Scientist: The target is a DUF1877 family protein from Actinomycetes: MSINGNWLRVTPAELARAKDDLDWAEEFVQAAVAAEDERLCGTDKAWQAFEFLLERRGFDIEIAYGAESFVETPDLDPDDEEFVEPEVDWGYGPPRYLTPEQVATAATELAGLTEDDLIRGVDPAELTRAQIYPDVWDRPDELRWVTHHLPYVQDYFAAAAKDGDAIICWLD

The starting binder is a nanobody, numbered sequentially along its chain: EVQLVESGGGLVQPGRSLTLSCAASGFLKSFKKVGWYRQAPGKQRELVAAIYDGRTSYADSVKGRFTISRDNAKNSIYLQMNSLRPEDTALYYCAASNFIYGETYWGQGTQVTVSS

In silico complex, binder last:
């Protein structure tokens, strides 16, 4: 099983259209992927570990998952013993997004971090106990594999913030 | 496997308040759906409150009295129960669903008894 974390920078107008028409949004994203669009970025399989390490540092915005949902939450049924799943699925769940304001805030907070900051005091066994995908944390240097993404993530968010972009987030 | 452990139940008088806690062993951020269910003696289990992707919902019987919240940093889900009534007496269960794997996890429950 391979689950990859993906981002696409979009203008506020493109975000508004995506919120209006999620079928258009899916086609838009797939076209960007096929074209290897410069607005794409990702953390490959490191998305959940990266989110975990950021949260340990007090980072509140869910940048890997996306903080906001496109899909309206269904009404709760008091007789339903299981949660209703949304029908929209871009691989491993529905798409989510970050607003331009969230992107700007995240860019500022990311800029203050170093790779060493992310792993200071972290025992890899913490990630195993938290069941962080992928299950590799018993191997040496896997935390460094995750933190090597940080400079690329910092550059991506800084560029997005400078242009006032939002970011569409999905797992596939 | 993710484990959910409820705490904070007990015997309380009507009109009083109680806070339930649910500790998750996994990374709580990956659970976009979290909620509290309850089962009174002789009744079916019912949804009390849920957070689904940042949006909260409540059963009509608890609206205005109960508040669900989550603290991802502490891997915890809470249910603040105010103005408790005898009909709130039940075994309360924490539940969480991981949209990545589509699995729902349940706690063992914590008893809340509201009686004079």
């Amino acid at each position: 099983m391979s689950i990859n974390g993906n981002w696409l920078r979009v203008t506020p107008a493109e975000l508004a259209r995506a919120k209006d028409d999620l079928d258009w949004a899916e086609e838009f994203v797939q076209a960007a992927v096929a074209a290897e669009d410069e607005r794409l970025c990702g953390t490959d399989k490191a998305w959940q570990a990266f989110e975990f390490l950021l949260e340990r540092r007090g980072f509140d915005i869910e940048i890997a998952y996306g903080a906001e949902s496109f899909v309206e939450t269904p009404d709760l049924d008091p007789d339903d013993e299981e949660f209703v799943e949304p029908e929209v699925d871009w691989g491993y769940g529905p798409p989510r997004y970050l607003t331009p304001e969230q992107v700007a805030t995240a860019a500022t907070e990311l800029a203050g971090l170093t790779e060493d900051d992310l792993i200071r005091g972290v025992d890899p066994a913490e990630l195993t106990r938290a069941q962080i995908y992928p299950d590799v944390w018993d191997r040496p240097d896997e935390l460094r594999w995750v933190t090597h993404h940080l400079p690329y993530v910092q550059d991506y968010f800084a560029a997005a913030a400078k242009d006032g972009d939002a970011i569409i987030c999905w797992l596939d | 496997e993710v484990q959910l452990v409820e705490s904070g139940g007990g015997l309380v008088q009507p009109g009083r308040s109680l806070t339930l806690s649910c500790a998750a062993s996994g990374f709580l951020k990956s659970f976009k759906k979290v909620g509290w269910y309850r089962q009174a003696p002789g009744k079916q289990r019912e949804l009390v409150a849920a957070i689904y992707d940042g949006r909260t919902s409540y059963a009509d019987s608890v609206k205005g009295r109960f508040t669900i919240s989550r603290d991802n940093a502490k891997n915890s889900i809470y249910l603040q129960m105010n103005s408790l009534r005898p009909e709130d007496t039940a075994l309360y269960y924490c539940a969480a669903s991981n949209f990545i794997y589509g699995e729902t996890y349940w706690g063992q429950g914590t008893q809340v008894t509201v009686s004079s």

What is the site like?

Colleague: It is largely acidic, with a long target loop running through Asp75, Asp80 and Glu85. The target's Trp47, Phe52, Phe83 and Tyr92 offer aromatic surfaces. All structures and mutation effects here are computed predictions, not measurements.

Scientist: Following K29G and K32A in CDR1, how does the binder compare with the start?

Colleague: It is predicted to bind worse. Losing two lysines may reduce attraction to an acidic target, but neither design has a reliable placement on it, so that is only an inference.

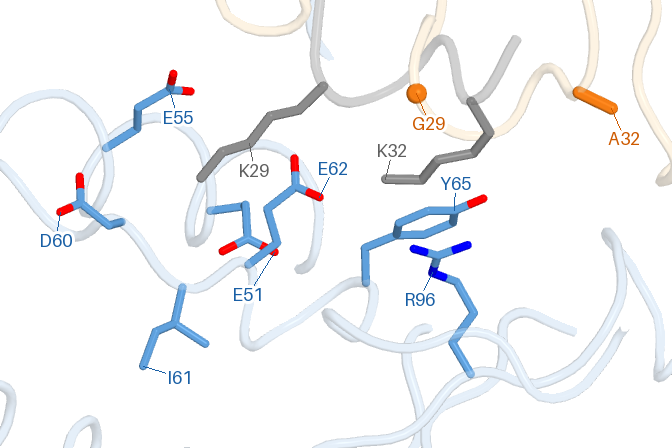
K29G and K32A, with old side chains gray, new ones orange, and target residues including Glu55, Glu62 and Arg96 blue. Each close-up shows one of several predicted models, with close polar atoms joined by dashes; the text goes by what most predictions agree on, which may be fewer bonds.

Scientist: Do S30E, Y58I and F99I reduce the binder's hold?

Colleague: Yes, the predicted hold is reduced. The mutant adds an acid to CDR1 and removes aromatic rings from CDR2 and CDR3, with no dependable contacts to show which matters.

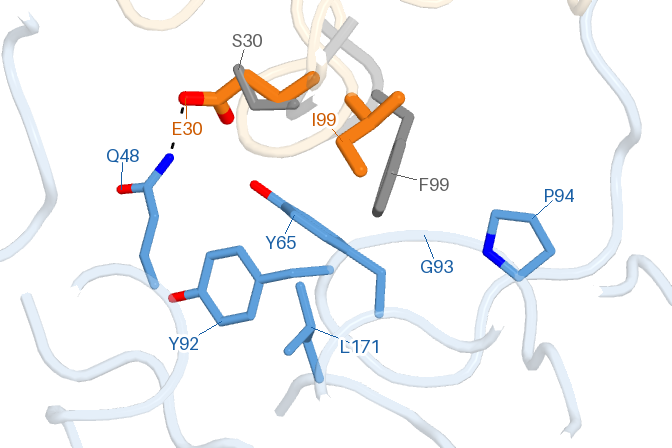
F99I and S30E, with target Gln48, Tyr65, Tyr92 and Leu171.

Scientist: Is the mutant with K29R in CDR1 and A50V in CDR2 tighter or looser?

Colleague: Neither; predicted affinity about matches the start. Charge is preserved and a little bulk added, while the binding geometry stays uncertain.

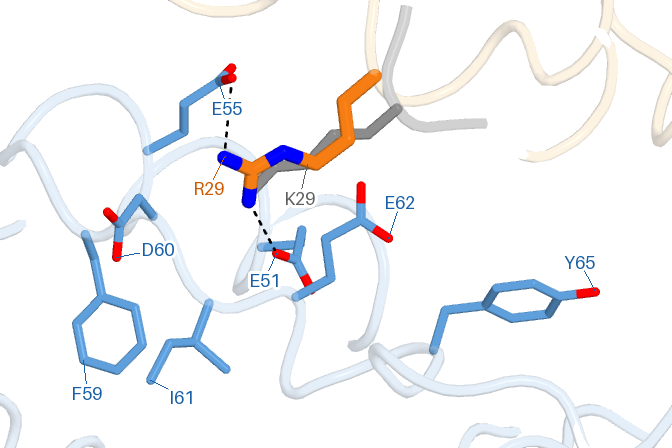
K29R, with target Glu55, Phe59 and Glu62.

Scientist: After S30L and K32Y, how well does it bind?

Colleague: Probably less well, by the prediction. CDR1 becomes more hydrophobic and loses a charge, but no trustworthy contacts explain the decline.

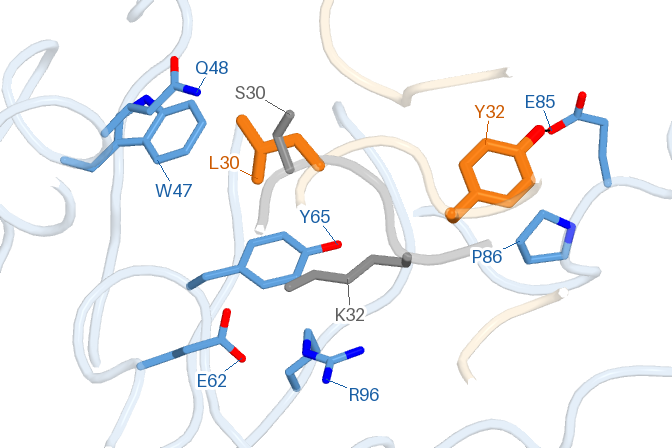
S30L and K32Y, with target Trp47, Glu62 and Tyr65.

Scientist: How does K32R with S97A compare?

Colleague: It is expected to bind comparably. CDR1 keeps its charge and CDR3 loses a hydroxyl, without the nanobody settling into a clear position.

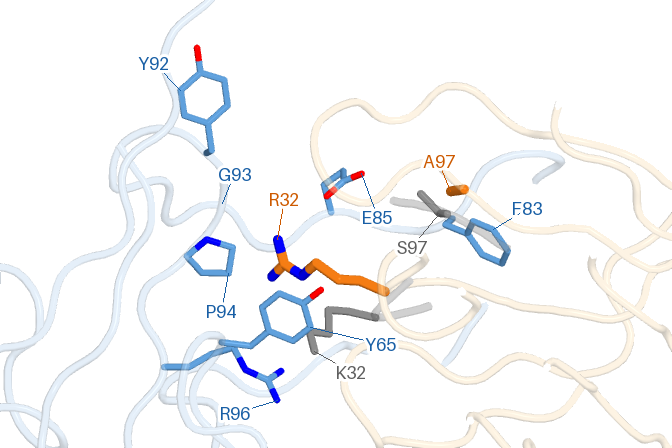
K32R and S97A, with target Tyr65, Phe83 and Glu85.

Scientist: Do K29S and D53N weaken the hold?

Colleague: Yes, the computed hold is weaker. They remove a positive charge from CDR1 and a negative one from CDR2, so net charge alone seems insufficient to explain it. The contacts remain unresolved.

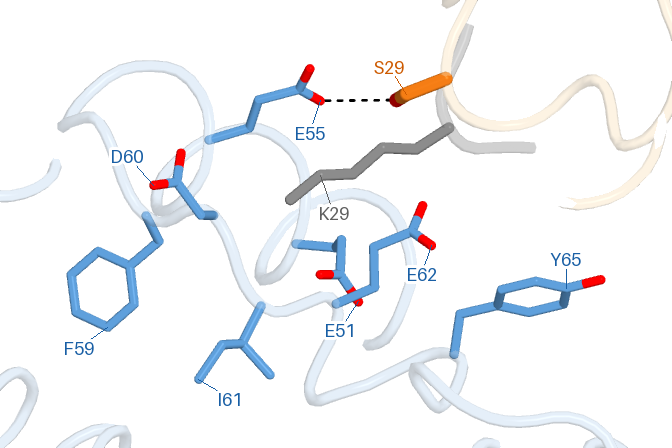
K29S, with target Glu55, Asp60 and Glu62.

Scientist: Is the K32Y, G35I and S97N mutant tighter or looser?

Colleague: Neither; modelled affinity is about that of the start. It loses a lysine and adds bulk in CDR1 and CDR3, again without a credible placement.

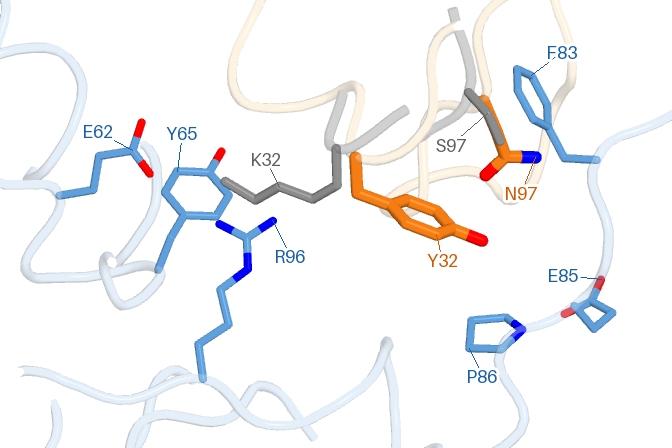
K32Y and S97N, with target Glu62, Tyr65 and Phe83.

Scientist: How well does it bind after K32N and S97A?

Colleague: The prediction is less well than the start. The earlier S97A mutant with arginine at binder position 32 held level, so arginine appears preferable to asparagine there. Length or charge could matter, though the tyrosine mutants give mixed evidence and no contacts settle it.

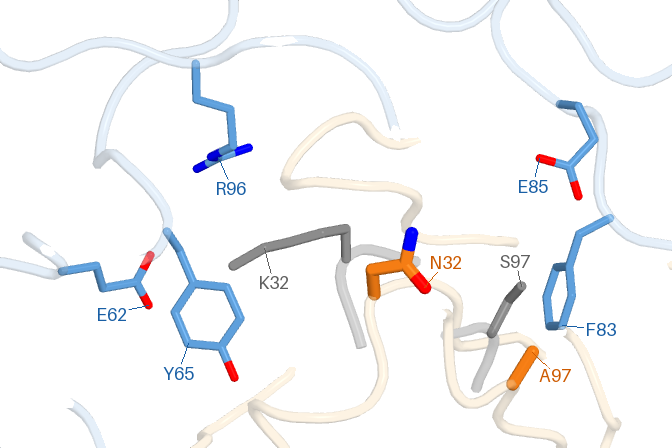
K32N and S97A, with target Glu62, Phe83 and Arg96.

Scientist: Following K32N, K33L and Y52E, how does it compare?

Colleague: It is predicted to bind worse, so the start remains the best design so far. Removing two CDR1 lysines and adding a CDR2 acid may suit an acidic surface poorly, but the geometry is too uncertain to say.

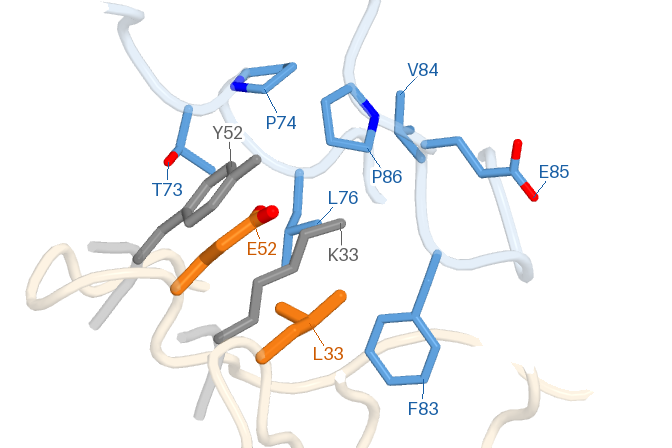
Y52E and K33L, with target Thr73, Pro74 and Phe83.

Scientist: Do I100V and G102K in CDR3 reduce the hold?

Colleague: No, the predicted hold becomes far firmer, and the nanobody now has a defined position. Its Val100 rests against target Tyr92 and Leu171, while its Lys102 forms a salt bridge with target Asp89. The smaller hydrophobic side chain may fit better, and lysine adds a complementary charge while possibly restraining the loop. Neither mutation can take the credit alone. Both carry forward.

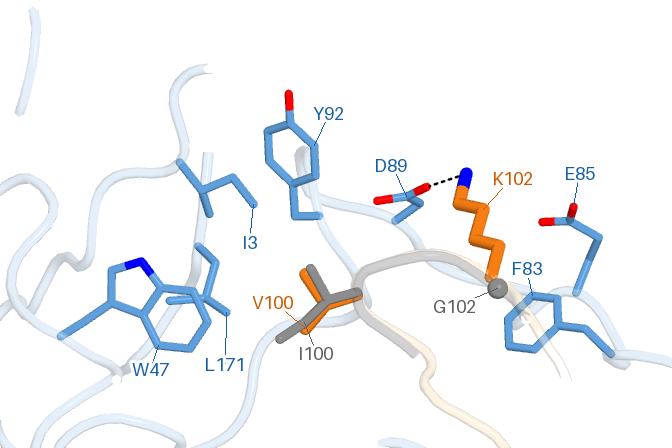
I100V and G102K, with target Asp89, Tyr92 and Leu171.

Scientist: Relative to that design, is the mutant with K33V in CDR1 and G54K in CDR2 tighter or looser?

Colleague: Tighter, as modelled. Binder position 33 trades a salt bridge with target Asp80 for nonpolar contact with target Phe83. Position 54, previously without a consistent partner, now makes a salt bridge with target Glu68 and a hydrogen bond to the backbone of target Ala67. The binder's framework Tyr37 also shifts from target Asp80 to Glu82 and Phe83. Net charge is unchanged, which suggests that where the charge sits matters. Both mutations are kept.

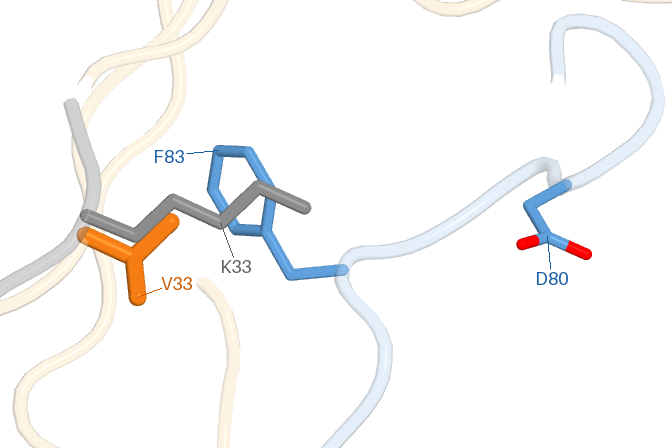
K33V, with target Asp80 and Phe83.

Scientist: After R55S in CDR2 and T104S in CDR3, how well does it bind?

Colleague: Probably about as well, according to the prediction. Binder Arg55 hydrogen-bonds to target Thr73 and pairs with Asp75, whereas serine only grazes Thr73. Binder position 104 loses its packing against target Phe83. New contacts, from binder Phe27 to target Gln48 and binder Ser97 to target Phe83, may compensate. Neither mutation is kept.

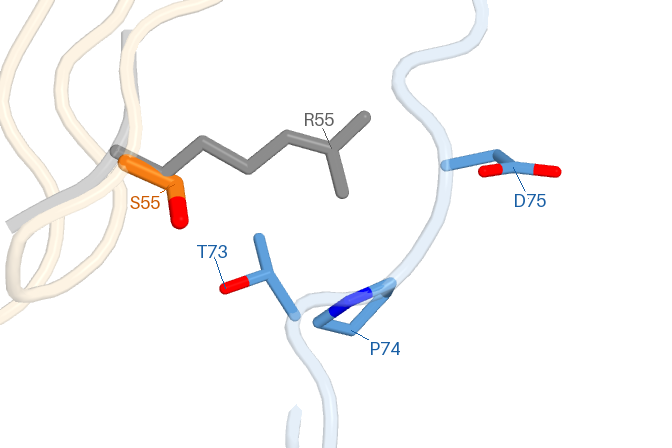
R55S, with target Thr73, Pro74 and Asp75.

Scientist: Following K29R, Y101F and T104Q, how does it compare with the best design so far?

Colleague: It is predicted to bind better, and all three carry forward. In CDR1, Arg29 keeps lysine's hydrogen bond to the backbone of target Phe59 and adds salt bridges to target Glu55 and Glu62, which lysine only lay against. Arginine's broad charged group plausibly spans both acids.

In CDR3, Phe101 lacks tyrosine's hydroxyl and exchanges contact with target Met1 for the aromatic Trp47 and Tyr133, while retaining Ile3. Binder Gln104, longer than threonine, still touches target Phe83, adds a hydrogen bond to its backbone and reaches Glu82. The contributions cannot be separated, and K29R brings no gain in the earlier pairing with A50V.

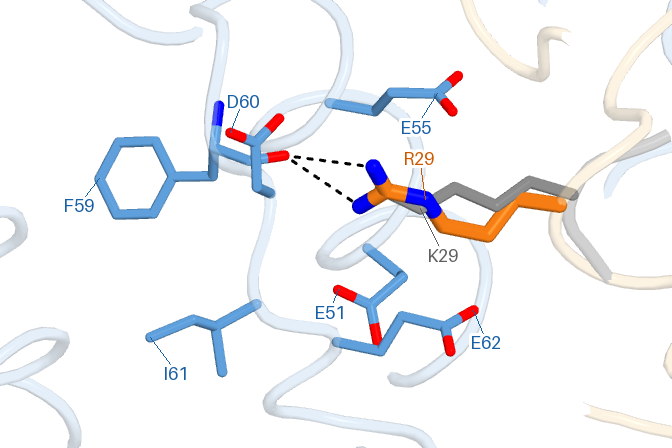
K29R, with target Glu55, Phe59 and Glu62.

Scientist: Do F27K, K32N and Y52L reduce the hold?

Colleague: Yes, the predicted hold is greatly reduced, and the binder shifts. In CDR1, Phe27 nestles among target Gln48, Glu51, Phe52, Glu55 and Ile132. Lysine gives up much of that packing despite forming a salt bridge with Glu55. Binder Asn32 loses lysine's bridge to target Glu62 and its contact with Tyr65, while Leu52 in CDR2 still meets target Thr73 and Pro74. The CDR1 losses look the likelier cause, though nothing isolates them.

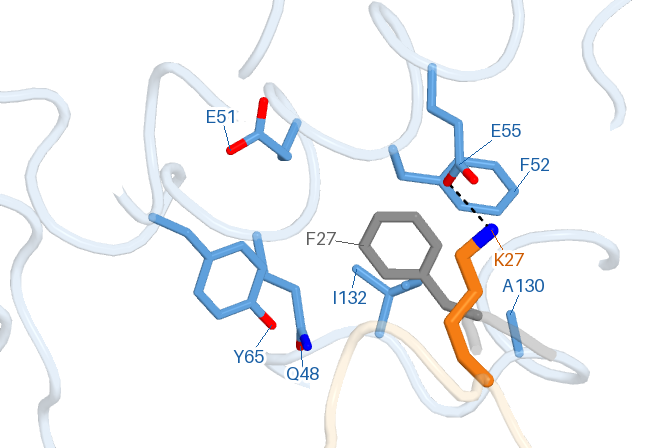
F27K, with target Gln48, Phe52, Glu55 and Ile132.

Scientist: Is the K32N and Q104Y mutant tighter or looser than the best design so far?

Colleague: Looser, as computed. Binder Asn32 has no lasting target contact, so the Glu62 salt bridge disappears again. Binder Tyr104 lies against target Glu82 and Phe83 but lacks glutamine's hydrogen bond to the backbone. Either loss could contribute.

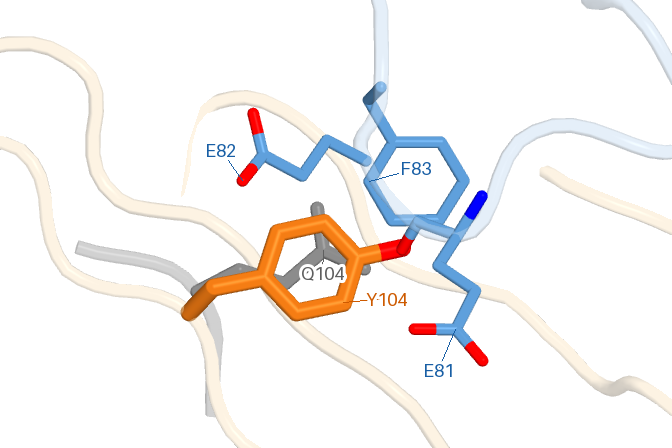
Q104Y, with target Glu81, Glu82 and Phe83.

Scientist: After G35I in CDR1, with A95W and Q104Y in CDR3, how well does it bind?

Colleague: Less well, the prediction suggests. All three enlarge residues near target Phe83. Binder Trp95 touches it as alanine does, but Ile35 and Tyr104 make no stable target contact, and binder Tyr37 loses its packing against target Glu81 and Phe83. Crowding may displace that target loop.

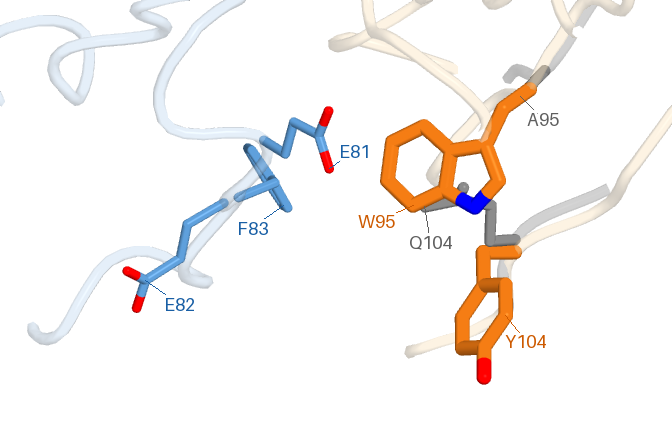
Q104Y and A95W, with target Glu81, Glu82 and Phe83.

Scientist: Which design is best overall?

Colleague: The one carrying K29R, K33V, G54K, I100V, Y101F, G102K and T104Q. It has a confidently modelled interface and is predicted to bind far better than the start: EVQLVESGGGLVQPGRSLTLSCAASGFLRSFKVVGWYRQAPGKQRELVAAIYDKRTSYADSVKGRFTISRDNAKNSIYLQMNSLRPEDTALYYCAASNFVFKEQYWGQGTQVTVSS

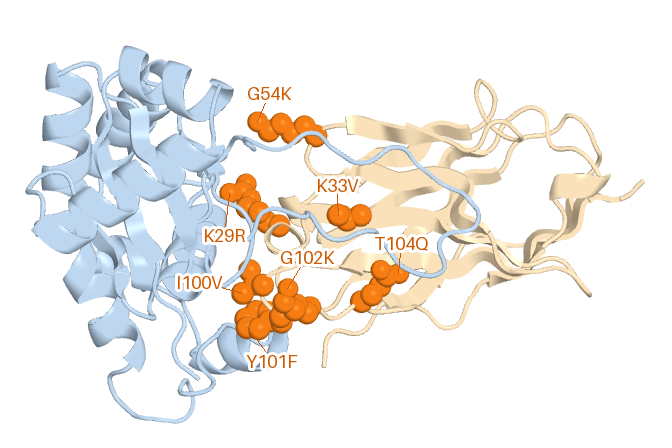
The final complex, with the target pale blue, the binder pale orange and side chains that differ from the start as orange spheres.

Scientist: What does this target want from a binder?

Colleague: The predictions favor positive side chains placed beside its acids: binder Arg29 at target Glu55 and Glu62, Lys32 at Glu62, Lys54 at Glu68, and Lys102 at Glu85, its partner in the final design. They also favor hydrophobic packing, with binder Phe27 against target Phe52, and binder Val100 and Phe101 around target Trp47. Around target Phe83, they favor the binder's compact Val33 and Ala95, its framework Tyr37, and a hydrogen-bond donor such as Gln104.

They argue against asparagine at binder position 32, piling bulk around target Phe83, and trading the ring of binder Phe27 for another charge. Because the mutations come in groups, these preferences are better supported as combinations than as rules for single residues.